Tuning a nanobody against a RelE/ParE family toxin

We began with a nanobody of 123 residues, set against a type II toxin-antitoxin system toxin of the RelE/ParE family, from Pseudomonadaceae. Every structure and binding outcome here was a computer prediction, and none was measured.

The target: MSKSIRLRPEVEAELEAAIDWYEACAPGLGSDFIRAVEASLASIERNPEYYQIVFDTARRALLRRFPYALIYSIEPDAIVIVACLHTRQNPDRWQQRVE

The starting nanobody: QVQLQESGGGLVQAGDSLRLSCAASGRTISKSAVGWFRQAPGKEREFVAASLYLSRYADSVKGRFTISRNNAKNTVYLQMNSLKPEDTAVYYCVATAEGGSYLDIGEGEYDYWGQGTQVTVSS

Predicted complex (target, then binder):
């Protein structure tokens, strides 16, 4: 039985910013980014322990085609997405979100 | 094969709220992208909202409308707050085939369509 995915509010803002950025770069690119995020979320939901731990209990799933990663933790009742950040960003920006 | 049936439309005044419901039957929609389109008289159908893991909204409704679902009841909702006369339209519930997982603003990506429910917002 798979756990449901829950996004922290910071992730919703990060996703919206990235989507808007890519759409401004080229029409349709924001939609391509959404597809990549949705595919990674589906993969995480199907097999949450597949991706390696990168800090404390947090795991990292790289997006296809885009230099972004989803950072998540597996909690008793949910899979919590704690960050969606550019792969070159400093990990300190999200590590305090991990409980 | 999925059948979608909308309900909750009606006549309201500007500033009011309505909640549209869409019952799905024939197959679970838990892994399908679901959404809402609307068509005002004399206009083309336009995207309103869609949801899978993420939610996406047309700019004209952001902050006022909320899409949600209850997978246990196989039902999709659209909570419409602060309604305006320009929201007057027939609202269609939509869903992709199972395994179709893309949140798209184009109507061609949605395989199943409800019959529509009328929402009329008077000034």
């Amino acid at each position: 039985m798979s756990k449901s995915i829950r996004l922290r509010p910071e992730v919703e803002a990060e996703l919206e910013a990235a989507i808007d950025w890519y759409e401004a770069c080229a029409p349709g690119l924001g939609s391509d980014f959404i597809r990549a995020v949705e595919a990674s979320l589906a993969s995480i939901e199907r097999n949450p322990e597949y991706y390696q731990i990168v800090f404390d209990t947090a795991r990292r799933a790289l997006l296809r085609r885009f230099p972004y990663a989803l950072i998540y933790s597996i909690e008793p009742d949910a899979i919590v997405i704690v960050a969606c950040l550019h792969t070159r960003q400093n990990p300190d920006r999200w590590q305090q979100r991990v409980e | 094969q999925v059948q979608l049936q909308e309900s909750g439309g009606g006549l309201v005044q500007a500033g009011d709220s309505l909640r549209l419901s869409c019952a799905a039957s024939g197959r679970t929609i838990s892994k399908s992208a679901v959404g809402w389109f609307r068509q005002a008289p004399g206009k083309e159908r336009e995207f309103v909202a869609a949801s899978l893991y993420l939610s996406r909204y047309a700019d004209s409704v952001k902050g006022r409308f909320t899409i949600s679902r209850n997978n246990a009841k196989n039902t999709v909702y659209l909570q419409m707050n602060s309604l305006k006369p320009e929201d007057t339209a027939v609202y269609y519930c939509v869903a992709t085939a199972e395994g179709g997982s893309y949140l798209d603003i184009g109507e061609g990506e949605y395989d199943y369509w409800g019959q529509g429910t009328q929402v009329t917002v008077s000034s």

Numbering ran sequentially along each chain, with no antibody scheme. The nanobody sat mainly on the target's helices, with CDR2 making most of the contacts. Its L52, Y53 and L54 gathered around target E38, with Y53 also hydrogen bonding to target E45 and L54 resting on target L15, V37 and L41. Binder R56 hydrogen bonded to target S31 and, like L103 in CDR3, leaned on target I34. Framework K62 formed a salt bridge with target E16.

All mutations were in the binder. Each variant was built on, and compared with, the best design up to that point, which we call the reference.

1. The L54F + Y110N variant outperformed the starting design in predicted binding and became the reference. In CDR2, F54 gave up leucine's contacts with target E38 and L41 but reached L7 and I34, plausibly suiting this hydrophobic patch. Binder S101 and the backbone of Y102 picked up hydrogen bonds to target E38, while K62 lost its salt bridge. Position 110 in CDR3 made no lasting contact, though its effect was not tested separately.

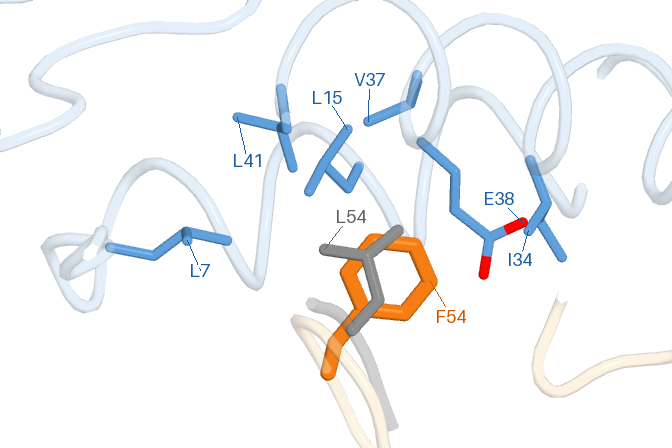
L54F with target L7, L15, I34, V37, E38 and L41; in the close-ups the old side chain is gray, the new one orange and the target's residues blue. Dashes in these pictures mark polar contacts in a single prediction; the discussion ignores those that don't recur across predictions.

2. With Y53F + S101G, predicted affinity fell far below the reference, and no reliable pose emerged. Each mutation removed a hydroxyl: binder Y53 had hydrogen bonded to target E45, and S101 to target E38. Losing both partners for these acids was a likely cause.

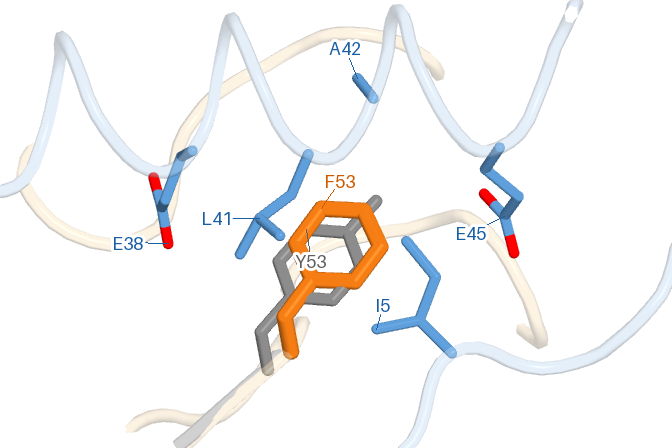
Y53F with target I5, E38, L41, A42 and E45.

3. In the L52I + L103I variant, the modelled interaction was weakened. Binder I52 pressed more closely on target E38, while Y53 lost its packing there. I103 met target S31, I34 and R35 just as leucine had, so the contacts offered little explanation.

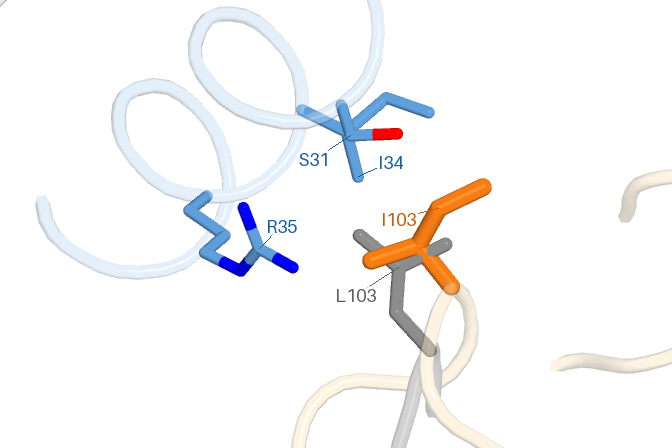
L103I with target S31, I34 and R35.

4. For L52D + F54T, computed binding was far weaker than that of the reference, and the nanobody could not be placed with confidence. Aspartate would have put a negative charge beside target E38, and threonine offered little to cover target L7, L15, I34 and V37. Either could have done the damage.

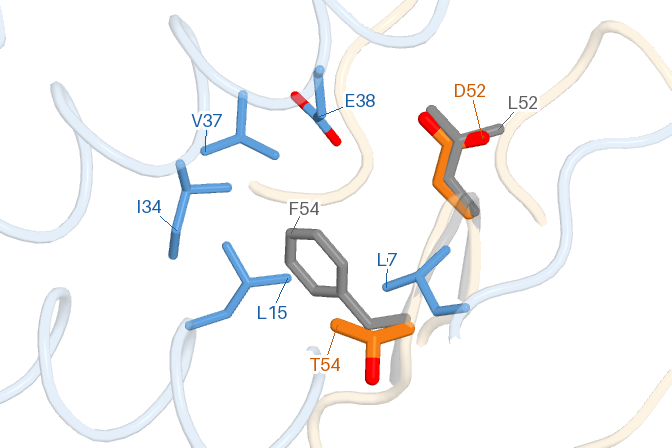
F54T and L52D laid onto the earlier design's pose, with target L7, L15, I34, V37 and E38.

5. We tried V34M + Y102R, and binding dropped in the model. Binder position 34, in CDR1, stayed clear of the target. In CDR3, R102 traded tyrosine's backbone hydrogen bond to target E38 for a salt bridge. An attractive charge pair was thus no guarantee of improvement.

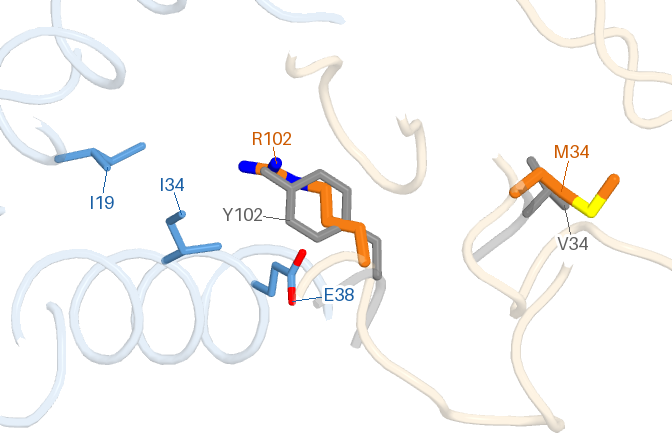
Y102R and V34M with target I19, I34 and E38.

6. The Y102L variant was expected to bind far more tightly than the reference, and it took over that role. Leucine kept the same backbone hydrogen bond to target E38. Elsewhere, binder R56 settled on target I34 and K62 regained its salt bridge with target E16. A smaller nonpolar side chain may have let the nanobody seat better, although the contacts at 102 did not explain so large a gain.

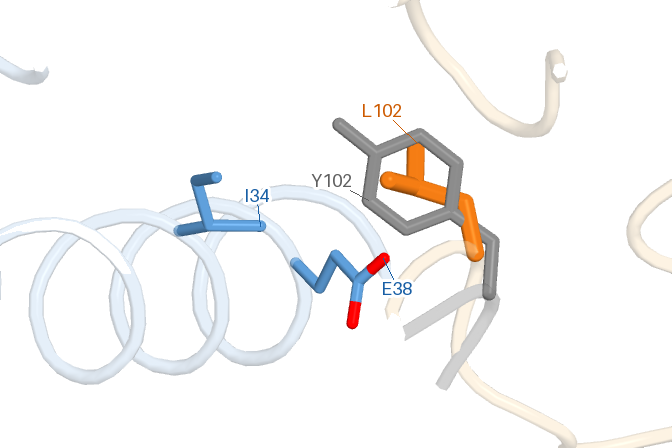
Y102L with target I34 and E38.

7. The set S101T + L102F + L103S fell far short of the reference in predicted binding. F102 kept the backbone bond and added packing on target I34 and E38. But T101 lost the hydrogen bond to E38, and S103 only brushed the target where leucine had covered S31, I34 and R35. Those losses probably outweighed the added ring.

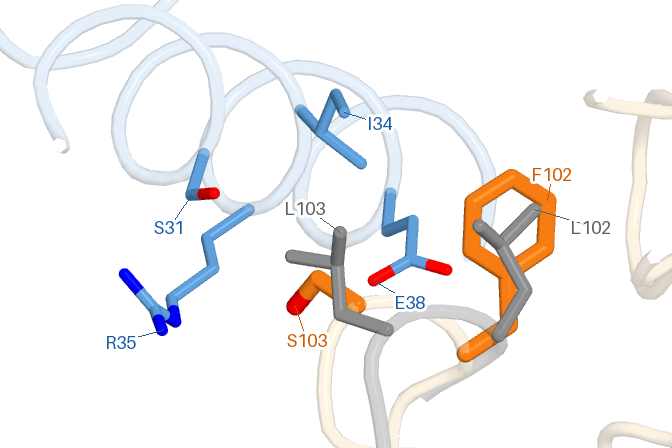
L103S and L102F with target S31, I34, R35 and E38.

8. With F54L + A97G + L102R, computed affinity decreased sharply, leaving no trustworthy pose. The set removed the ring lying on target L15 and I34 and replaced the leucine that had just helped. Binder A97 had made no stable contact, but glycine there may have loosened CDR3.

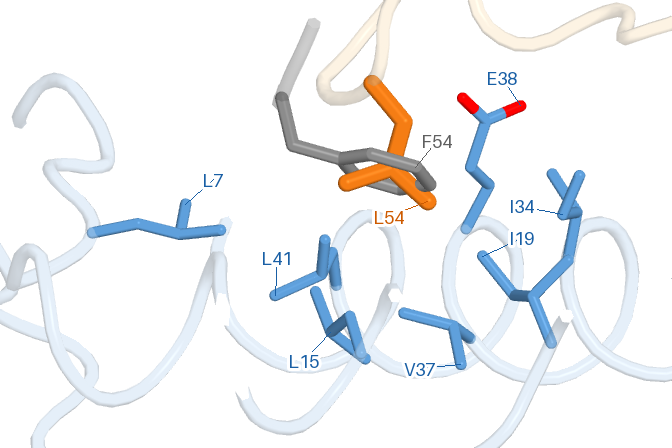
F54L with target L7, L15, I19, I34, V37, E38 and L41.

9. In the R56L + S101T + L103V variant, the predicted interaction was roughly preserved, and the reference stayed. L56 lay on target I34 as arginine had, and V103 covered target S31, I34 and R35 as leucine had. T101 again lost the hydrogen bond to target E38, while binder Y53 and F54 gained packing on target E45 and L41, respectively.

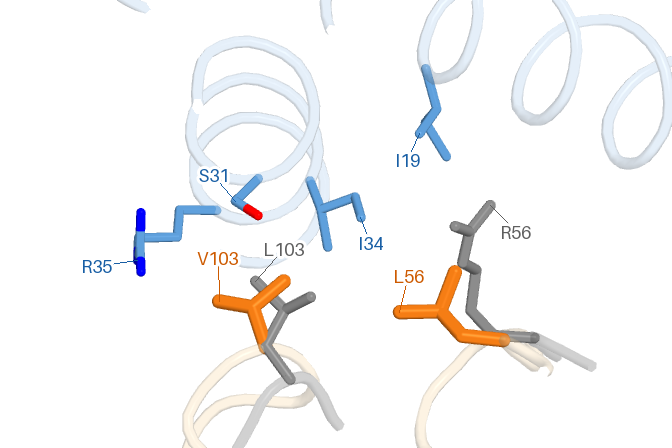
L103V and R56L with target I19, S31, I34 and R35.

10. For S101T alone, modelled binding was weaker than that of the reference. Threonine kept a hydroxyl yet hardly reached target E38, perhaps because its extra methyl group spoiled the geometry. Binder D104 also lost its salt bridge to target R35, and new bonds from binder K31 to target S2 and E45 did not compensate. This suggested that the other two mutations in variant 9 had together offset a cost.

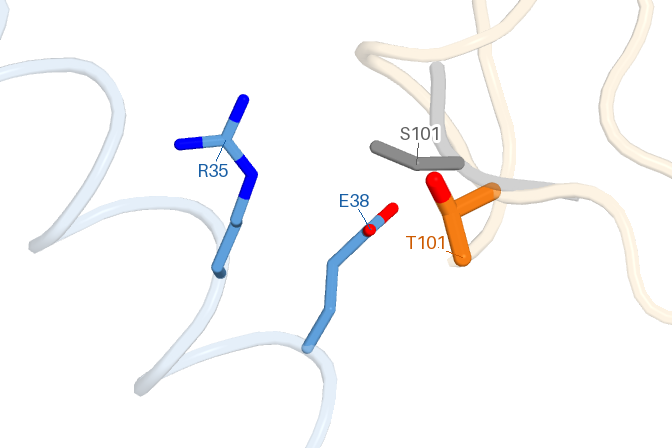
S101T with target R35 and E38.

11. We tried Y53H + S101A, and predicted binding dropped steeply. H53 retained the packing and the hydrogen bond to target E45, and even added bonds to E38. A101, lacking a hydroxyl, lost its bond to E38 and merely grazed target R35. That loss may have mattered, but histidine's share remained unknown.

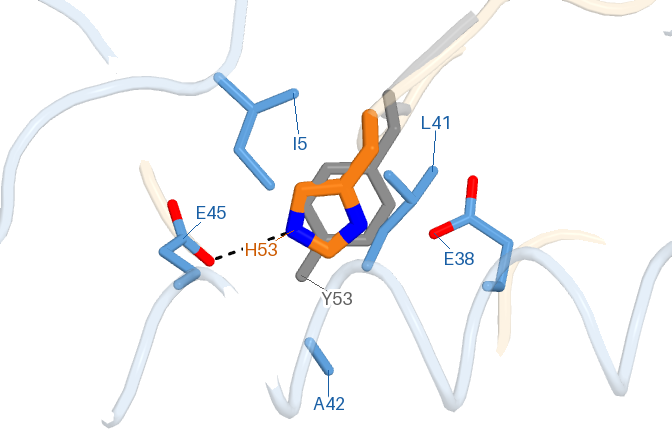
Y53H with target I5, E38, L41, A42 and E45.

12. The Y53N + L102S variant was expected to bind far less tightly than the reference. The short asparagine touched only target L41, giving up I5, A42 and the hydrogen bond to E45. S102 added a hydrogen bond to target E38, which apparently could not make up for losing two larger side chains.

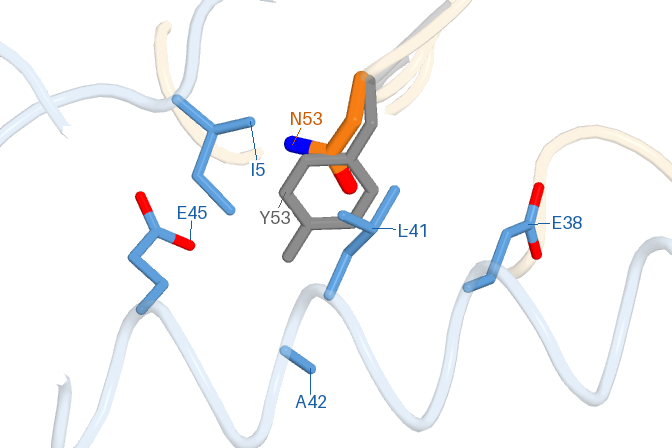
Y53N with target I5, E38, L41, A42 and E45.

13. The set L52G + E98D + G106L surpassed the reference in predicted binding and replaced it. G52 abandoned the packing on target E38, D98 stayed off the target, and L106 newly skimmed target I34. Binder F54 and R56 reached target I19, and Y53 packed against target E45. Removing bulk at 52 may have let CDR2 resettle, but no mutation was isolated.

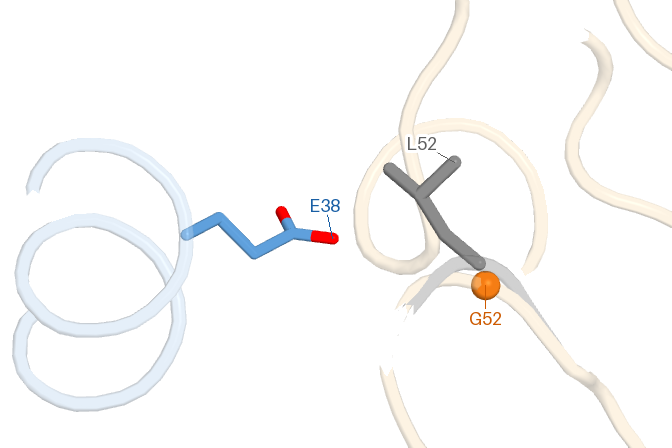
L52G with target E38.

14. With F54V + L103G + L106W, computed affinity about matched the reference, which we kept. V54 only grazed the hydrophobic patch. However, G103 made a backbone hydrogen bond to target R35, W106 lay on target S31, and binder L102 reached target I34. These new CDR3 contacts may have balanced the loss of the ring.

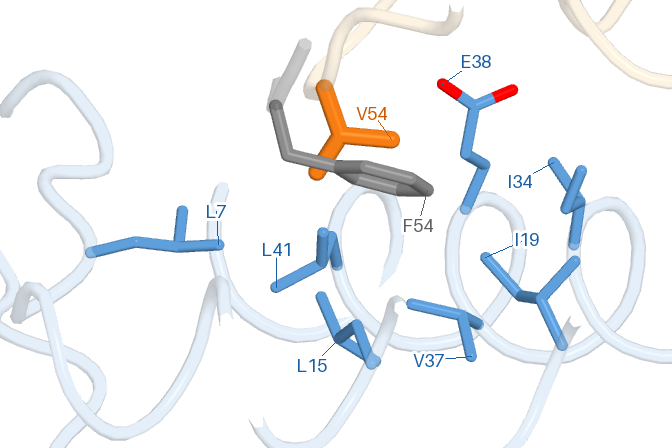
F54V with target L7, L15, I19, I34, V37, E38 and L41.

15. In the R56L + L103V + I105V variant, the modelled interaction was strengthened, giving us a new reference. L56 surrendered arginine's salt bridge to target D20 and only lightly touched I19 and I34. V103 kept leucine's contacts, and V105 made no persistent ones. Binder L102 gained target I34, while F54 shifted from target I19 and I34 to L41. The gain agreed with variants 9 and 10, though these contacts did not clearly explain it.

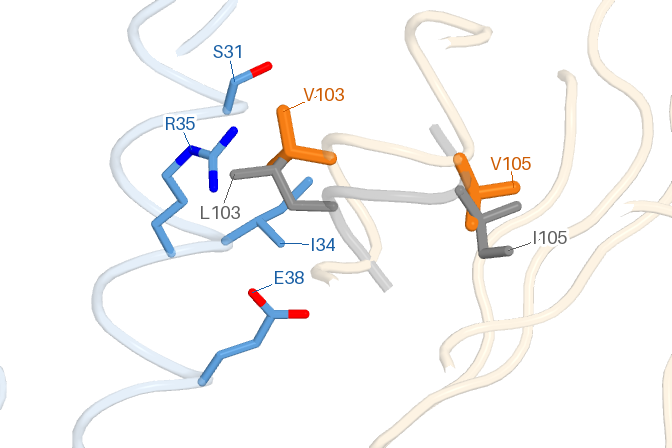
L103V and I105V with target S31, I34, R35 and E38.

16. For Y53V, predicted binding was weaker than that of the reference. Tyrosine had spanned target I5, E38, L41, A42 and E45, hydrogen bonding to the last. Valine reached only L41, and seemed too short for this stretch of surface.

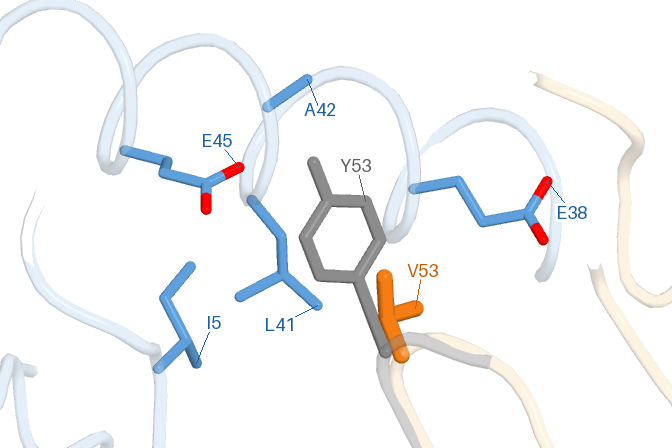
Y53V with target I5, E38, L41, A42 and E45.

17. We tried F54L + L56T + S101F, and computed binding dropped heavily. L54 made only glancing contacts where the ring had covered target L7, L15, V37 and L41, and T56 drifted out of contact. F101 exchanged the hydrogen bond to target E38 for packing on E38 and A42. A new salt bridge from binder E107 to target R35 did not rescue the set.

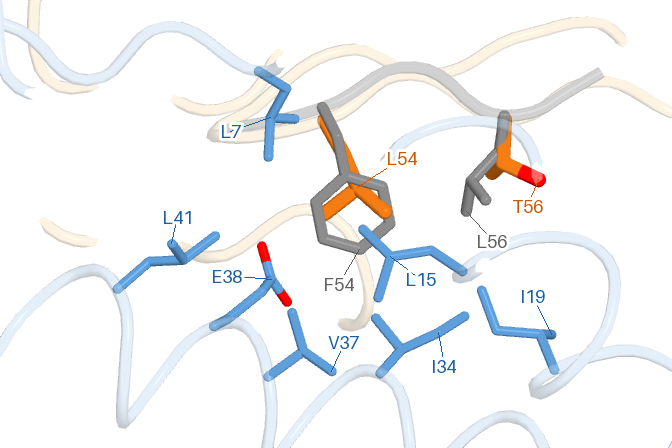
F54L and L56T with target L7, L15, I19, I34, V37, E38 and L41.

18. The L102R + V103L + L106G variant was expected to bind much less tightly than the reference. R102 again formed a salt bridge with target E38, losing the backbone bond and the packing on target I34. L103 matched valine's contacts, and G106 lost a light touch on I34. Every variant with arginine at 102 had fared worse, though always alongside other mutations.

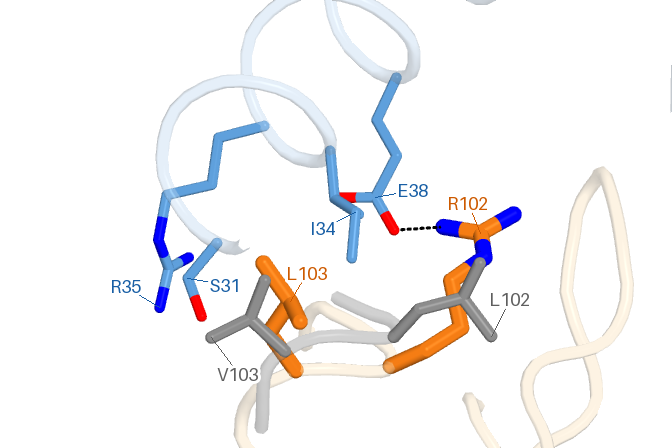
V103L and L102R with target S31, I34, R35 and E38.

19. The single mutation Y53L underperformed the reference in predicted binding. Leucine still packed against target E38, L41 and A42 but lost I5 and E45, and binder L102 slipped off target I34. Hydrophobic bulk apparently could not replace tyrosine's reach and hydroxyl.

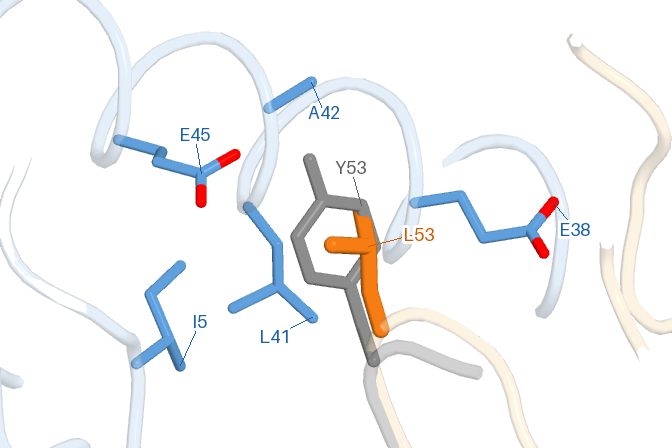
Y53L with target I5, E38, L41, A42 and E45.

The best design overall was variant 15, carrying L52G + L54F + R56L + E98D + Y102L + L103V + I105V + G106L + Y110N. It was predicted to bind far better than the start, with a confidently modelled interface.

Its sequence: QVQLQESGGGLVQAGDSLRLSCAASGRTISKSAVGWFRQAPGKEREFVAASGYFSLYADSVKGRFTISRNNAKNTVYLQMNSLKPEDTAVYYCVATADGGSLVDVLEGENDYWGQGTQVTVSS

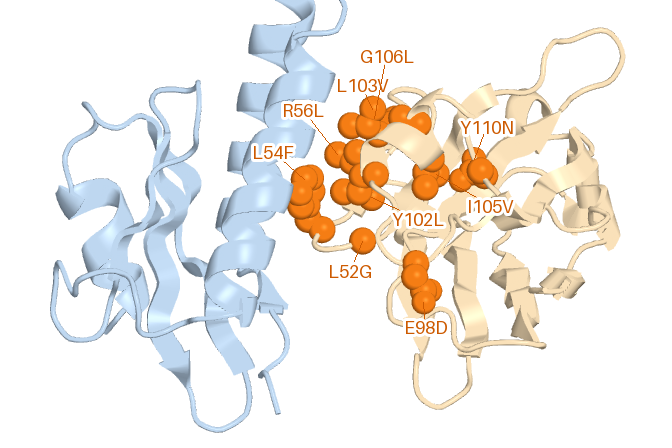
The whole final complex, with the target pale blue, the binder pale orange and the side chains that differ from the start as orange spheres.

So what did this target want? In CDR2, the predictions favored tyrosine at 53, lying across target I5, L41 and A42 and hydrogen bonding to E45. They favored phenylalanine at 54, on target L7, L15, V37 and L41, although valine was tolerated alongside CDR3 changes.

In CDR3, they favored serine at 101 and leucine at 102, which held target E38 through a hydroxyl and the backbone, respectively. A compact nonpolar residue at 103 covered target S31, I34 and R35. Salt bridges completed the interface, from binder K62 to target E16 and D20, and from binder D104 to target R35. Binder D59 remained near the like-charged target D20, an untested possible liability.

The predictions argued against shortening Y53 or replacing S101, even with threonine. Less directly, they disfavored arginine at 102, and an acid at 52 combined with a small polar residue at 54. Overall, they preferred well-placed hydroxyls and snug nonpolar packing to an extra charge beside target E38.